Researcher: The target is a HAD-superfamily hydrolase (subfamily IA, variant 3) from Oscillospiraceae: MIKAVAFDMDGVLFDTERISKSTWTQVGKEWNLPGVESLLNRAMGLNYEDTRTLFFKKYGKNFLYDDFRTRCSEIFDGELLKEGLPMKPGVLEILSYLKEAKIPVALSTSTRRVKTIAHLKQAGIEDYFEVVVTGDTVKHSKPNPEIYCNTCRALGTAPQETIAIEDSPNGLQSARRAGMFVVMIPDQVAPNKELEPFYDRVFKSLIDLKEWLCTDAFE

The starting nanobody, numbered sequentially, is: QVQLVESGGGSVQAGGSLRLSCAASGSISDFDNLGWFRQAPGKEREGVAALVTSKGKTYYADSVKGRFTVSLDNAKNTVYLQMNSLKPEDTALYYCAARPPGIIIARVNFLADYWGQGTQVTVSA

Structure prediction before any mutation:
Amino acid sequence: MIKAVAFDMDGVLFDTERISKSTWTQVGKEWNLPGVESLLNRAMGLNYEDTRTLFFKKYGKNFLYDDFRTRCSEIFDGELLKEGLPMKPGVLEILSYLKEAKIPVALSTSTRRVKTIAHLKQAGIEDYFEVVVTGDTVKHSKPNPEIYCNTCRALGTAPQETIAIEDSPNGLQSARRAGMFVVMIPDQVAPNKELEPFYDRVFKSLIDLKEWLCTDAFE
Amino acid sequence: QVQLVESGGGSVQAGGSLRLSCAASGSISDFDNLGWFRQAPGKEREGVAALVTSKGKTYYADSVKGRFTVSLDNAKNTVYLQMNSLKPEDTALYYCAARPPGIIIARVNFLADYWGQGTQVTVSA
């Protein structure tokens, strides 16, 4: 019996993990940073400060992390001006369905508040989300369950009655550890045996997930 | 760290108006949720009106929609509830409530961290 749905943002609603990977690769080349793409894969689902820690571990504590992220943001924003904010397939369809079904919807993202709100407004989907939990509001990033525990508390629903929709290893583990019903929508990482303990279902897209929900998943 | 003090309650005849004020001792301009709850005798506390400042949007309980208006005066650090066309069913203890920046909750029954002591509103038939 499902009472609410919590969406991750990047890689689930928006095709932004692809752009971030391209951006980090470009800046990594400009700055001669070996291994930055591997670092991005490990950073998916981490917030800004925990990602800093990961960078310091790899490149040293004197690494100019804020300057790196500023340069990345410049390139990222340039790409958004050129092609707009790319939405994943099925976002409008599933959000409309959940609204008509009167199922509360939350956003649970490692992205900072200001950028999150800007993306939701740009995409015209902000009003679908009754609850928004951002990465700068938690003490511990995914895979810690904190963000999803906070999300369920704000929704007023039990974790086992709440779907979490995730694309990343850190996000899947976070939702599982919170005790939620976990759905994977692959983006940059494919389902694999290491991830199998951390999700209950996997679908190719939000379109397929919506079709599954229409078969009385809320019963 | 933030203290909320309500005023403006009182007795009024049905169809009348009242304006409640909630003065804050600390800055509330950055808070995500500001609003009003009420509790009638024998009933659970219920959300009445909420302002979600990050969205610039207001939310109201169905029972008060069109009659009550919540607003914020940043210069005075004060939240208001304008109550028009009052009914005996509006009789309750009214609480100012606030939630600091963090989780955005876009509904009238938000999770509040700070509460006032309450101000009584009594509406006579």

Modeller: All structures and shifts in binding here are computed, and no measurement confirms them.

Researcher: The first mutant changes I to L at position 104 and L to Y at position 111, in CDR3. I104 touches the target's R113, I117 and V132, and L111 its R153. Would it beat the starting design?

Modeller: Probably not; they'd be even. L104 keeps its backbone hydrogen bond with V132 but loses R113 and I117, while Y111 adds the target's A154. Gains and losses may cancel.

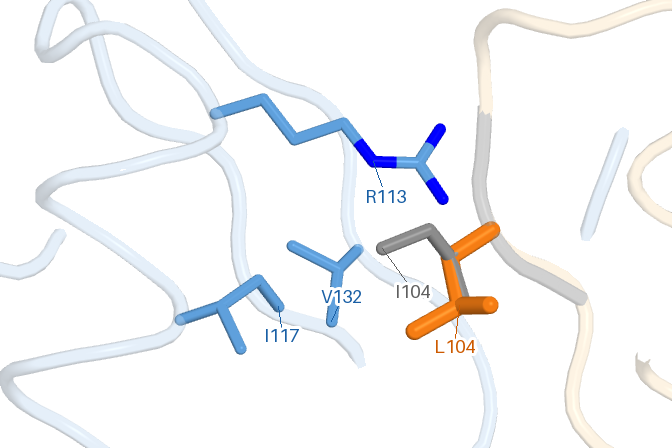
I to L at position 104, near target R113, I117 and V132, with the old side chain gray, the new orange and target residues blue. Only one of the repeated predictions is pictured each time, with dashes for its possible hydrogen bonds; the text counts only contacts that most of the models share.

Researcher: Take G to D at position 102 and I to F at position 103. G102's backbone hydrogen-bonds to target R113, and I103 rests against V133 and N150. Is binding expected to rise, fall or hold?

Modeller: Likely to hold, so the starting design stays. D102 retains the bond and F103 also reaches the target's T137, apparently to no net benefit.

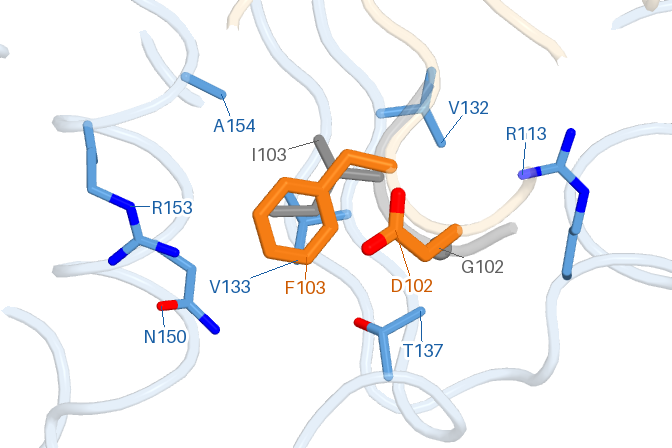
G to D at position 102 and I to F at position 103, with target R113, V133, T137 and N150.

Researcher: CDR3's P101 has no steady target contact. Is the binder worse after P to R at position 101?

Modeller: No, it is predicted to bind better, and becomes the working design. R101 lies against the target's R113 despite their like charges, while I103 loses N150. Arginines can stack, which may outweigh the repulsion.

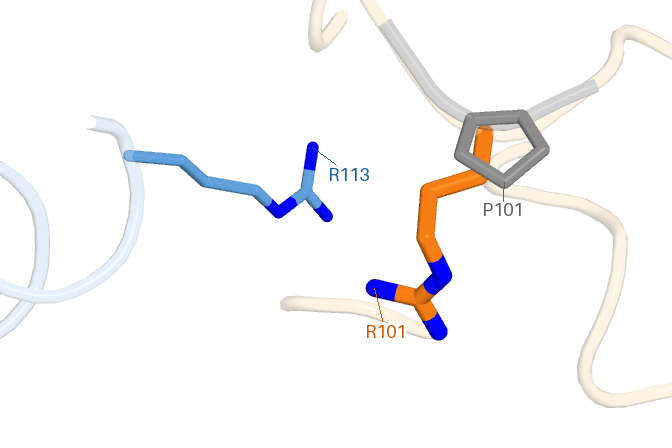
P to R at position 101, beside target R113.

Researcher: Would G to R at position 102, whose backbone bonds to target R113, beat the working design?

Modeller: Probably not; it would fall far short. The prediction cannot place the binder reliably. Aspartate was tolerated here in a double mutant, so arginine's length or positive charge seems the likelier problem than losing glycine.

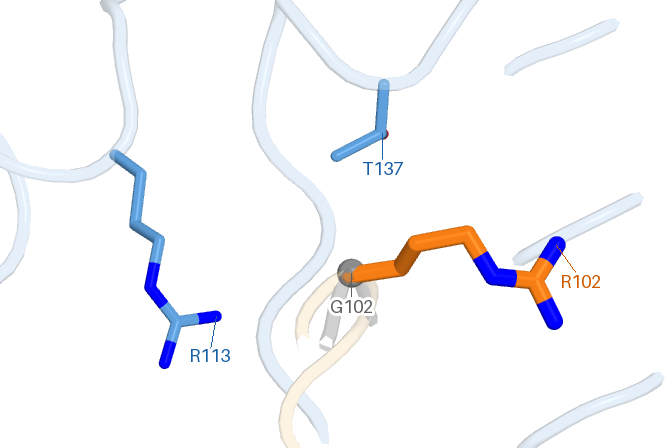
G to R at position 102, with target R113 and T137.

Researcher: Consider S to R at position 54, in CDR2, with R to E at position 107. S54 grazes target R113 and K121; R107 salt-bridges E130 and hydrogen-bonds to A154's backbone. What is expected?

Modeller: Likely a large loss of binding, with no trustworthy arrangement of the complex. Both changes bring like charges together, so either could be responsible.

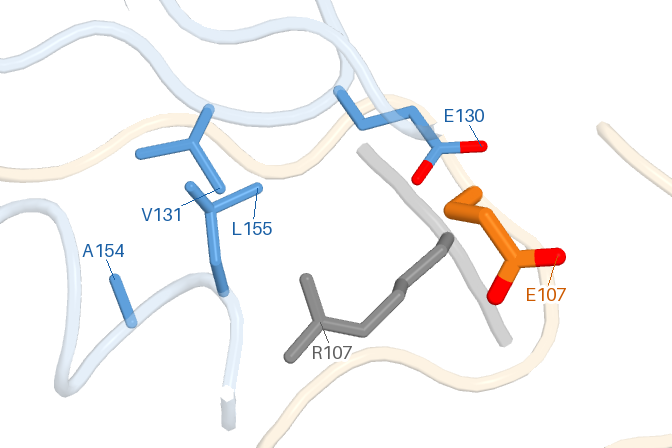
R to E at position 107, with target E130 and A154.

Researcher: I103 now touches only the target's V133. Is the binder worse after I to L at position 103?

Modeller: Yes, predicted binding is far worse. L103 still touches V133, so the contacts don't explain the drop.

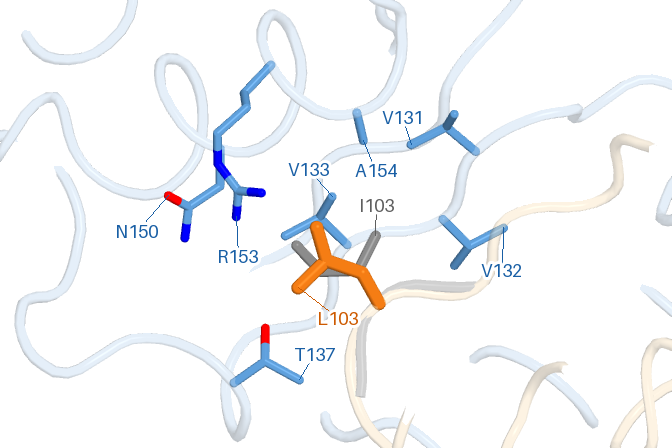
I to L at position 103, with target V133, T137 and N150.

Researcher: Next is D to E at position 32, in CDR1, with L to D at position 111. D32 salt-bridges target R113, and L111 leans on R153. Would this beat the working design?

Modeller: Most likely, yes, and both changes carry forward. E32 keeps the bridge, while D111 only brushes R153. Glutamate's longer reach or an acid near R153 might help, but their effects cannot be separated.

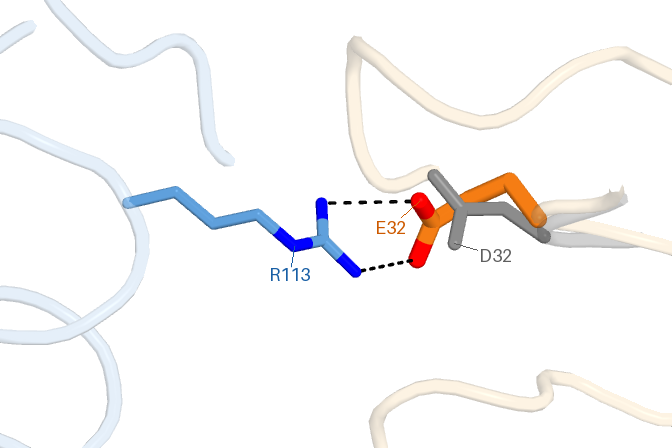
D to E at position 32, beside target R113.

Researcher: What is expected from S to L at position 54 with R to F at position 101? S54 skims target R113 and K121, and R101 lies against R113.

Modeller: Likely a loss of binding, so neither is kept. F101 still meets R113, and L54 hardly does. The binder's K55 trades backbone hydrogen bonds to target E126 and F129 for a salt bridge with E126, possibly a poor exchange.

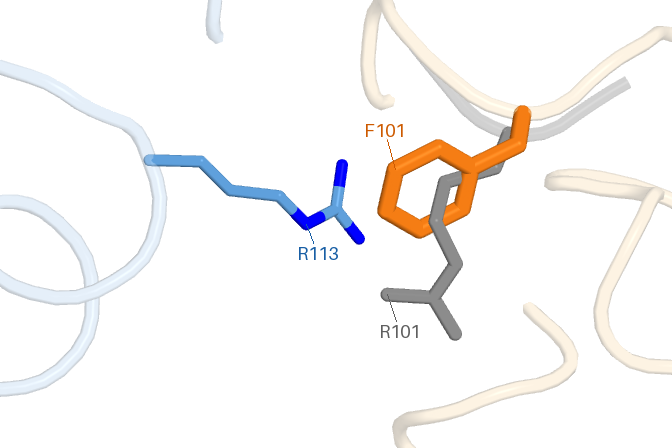
R to F at position 101, beside target R113.

Researcher: In the working design, CDR2's K55 touches target E126 and hydrogen-bonds to the backbones of E126 and F129. Is the binder worse after K to R at position 55?

Modeller: No, it is predicted to bind better, and the change stays. R55 keeps both bonds and adds a salt bridge with E126, probably because its broad guanidinium group can serve several partners. The binder's K57 also settles against target D127, though I104 loses R113.

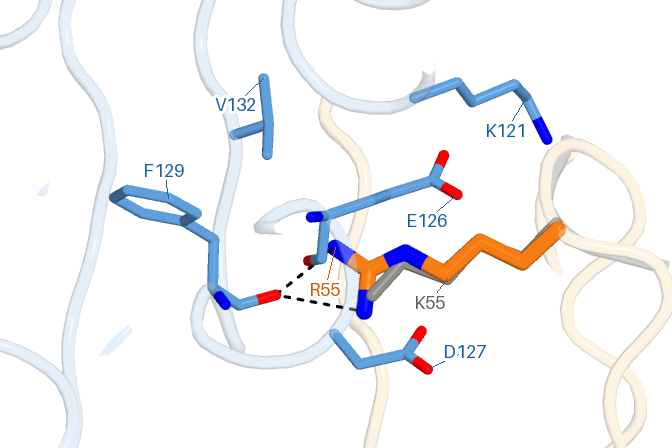
K to R at position 55, with target E126, D127 and F129.

Researcher: Would R to I at position 55, replacing the partner of target E126 and F129, beat the working design?

Modeller: Probably not; it would fall short. I55 makes no lasting contact, and K57 sits less closely against D127. A short hydrocarbon side chain cannot supply the charge or hydrogen bonds this patch seems to reward.

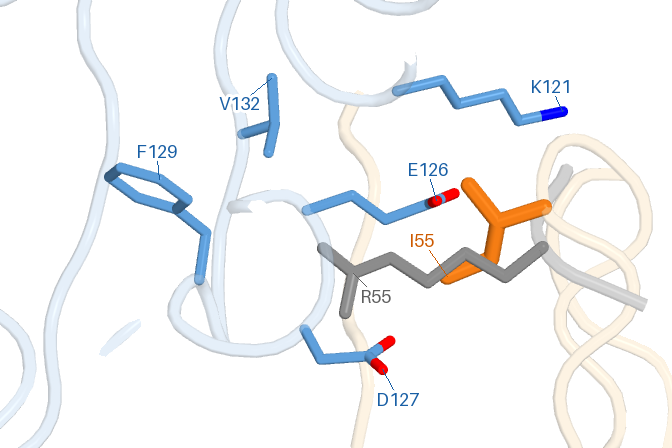
R to I at position 55, with target E126, D127 and F129.

Researcher: E32 salt-bridges target R113. What is expected from E to W at position 32?

Modeller: Likely a large loss of binding. W32 touches R113 without the bridge, G102's hydrogen bond to R113 disappears, and K57 loosens against D127. The acid may hold R113 in position for CDR3.

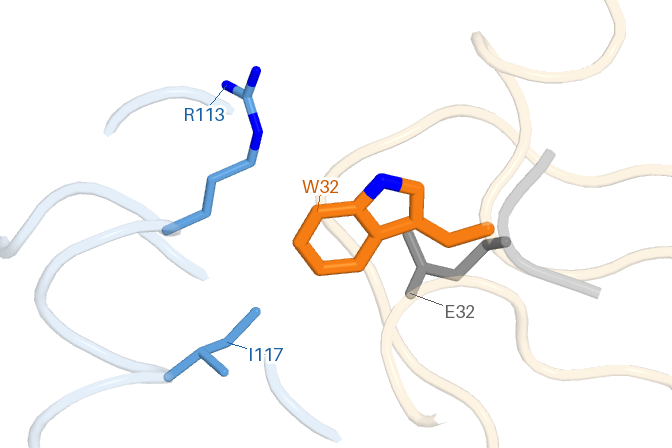
E to W at position 32, with target R113 and I117.

Researcher: Is the binder worse if that same bridging residue changes from E to I at position 32?

Modeller: Yes, it is predicted to bind far worse. I32 scarcely reaches target R113, and both R101 and G102 lose their contacts with it. Two differently sized nonpolar residues falling short suggests that charge matters here.

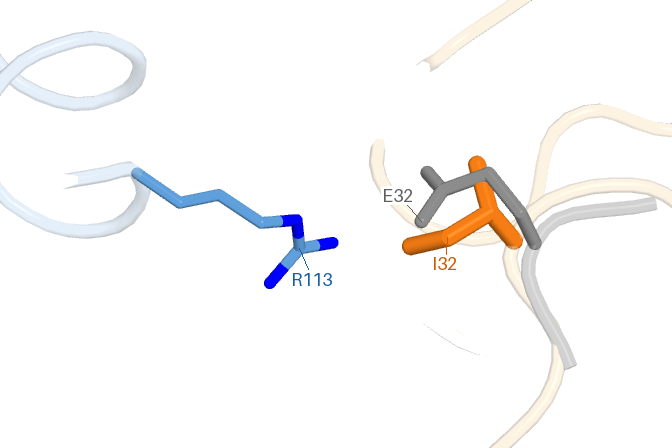
E to I at position 32, beside target R113.

Researcher: CDR2's K57 rests against target D127 and salt-bridges it. Would K to R at position 57 beat the working design?

Modeller: Probably not; they'd be even, so lysine stays. R57 keeps the bridge without the close packing, suggesting that either positive residue serves.

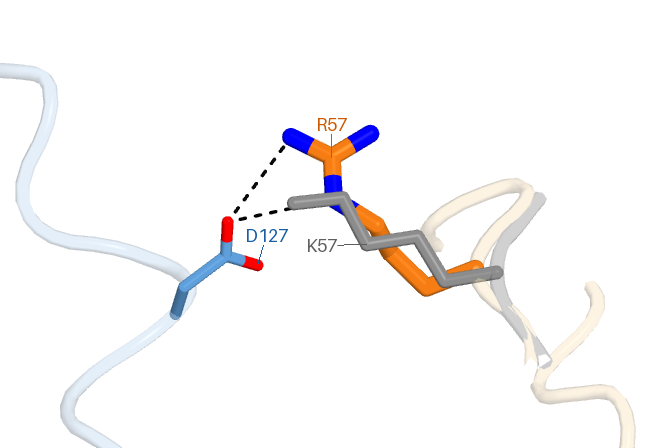
K to R at position 57, beside target D127.

Researcher: Take S to R at position 54 with I to T at position 105. S54 lightly touches target R113, I117, K121 and E126, and I105 sits against A154. What is expected?

Modeller: Likely a large loss of binding, with no reliable placement of the binder. Both mutants containing R54 behave this way, hinting at crowding or repulsion, but threonine could also spoil the nonpolar contact with A154.

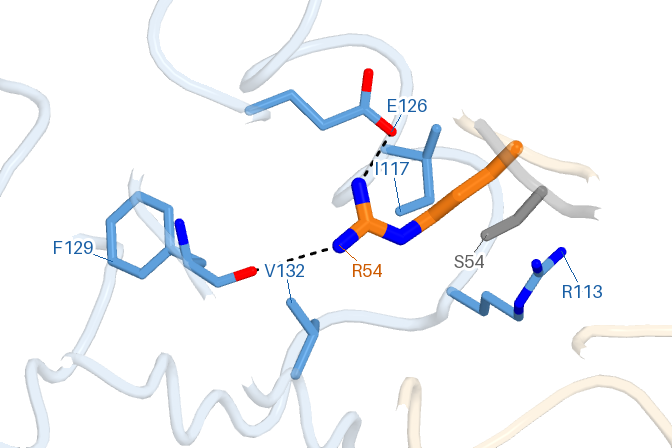
S to R at position 54, with target R113, I117 and E126.

Researcher: R55 bridges target E126 and bonds to the backbones of E126 and F129. Is the binder worse after R to H at position 55?

Modeller: Yes, it is predicted to bind worse. H55 touches E126 but forms neither the bridge nor the hydrogen bonds, probably because it is shorter and mostly uncharged.

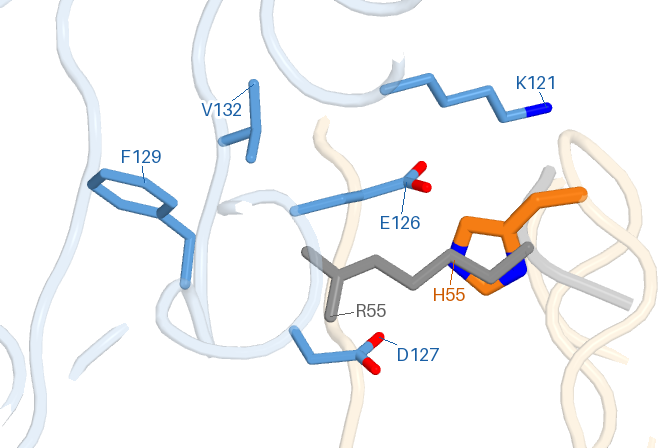
R to H at position 55, with target E126 and F129.

Researcher: Which design is best overall?

Modeller: The one carrying E32, R55, R101 and D111, which has a confidently modelled interface and is predicted to bind far better than the start: QVQLVESGGGSVQAGGSLRLSCAASGSISDFENLGWFRQAPGKEREGVAALVTSRGKTYYADSVKGRFTVSLDNAKNTVYLQMNSLKPEDTALYYCAARPRGIIIARVNFDADYWGQGTQVTVSA

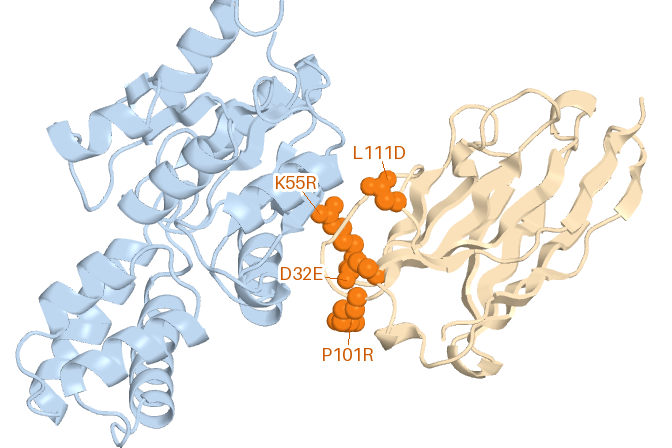
The final complex, with the target pale blue, the binder pale orange and side chains differing from the start as orange spheres.

Researcher: What does this target want from a binder?

Modeller: The predictions favor an acid at binder position 32 to pair with target R113, supported by R101 and G102's backbone. For the target's acidic E126 and D127, they favor arginine at 55 and lysine or arginine at 57.

In CDR3, isoleucines at 103 to 105 cover target V133, I117, V132 and A154. The backbones of I104 and A106 hydrogen-bond with target V132 and E130, and R107 salt-bridges E130. Position 111 does not appear to need a hydrophobic residue.

The predictions argue against nonpolar residues at 32, isoleucine or histidine at 55, arginine at 102 and leucine at 103. Larger residues at 54, F101, T105 and E107 are also suspect, though each appears only alongside another change.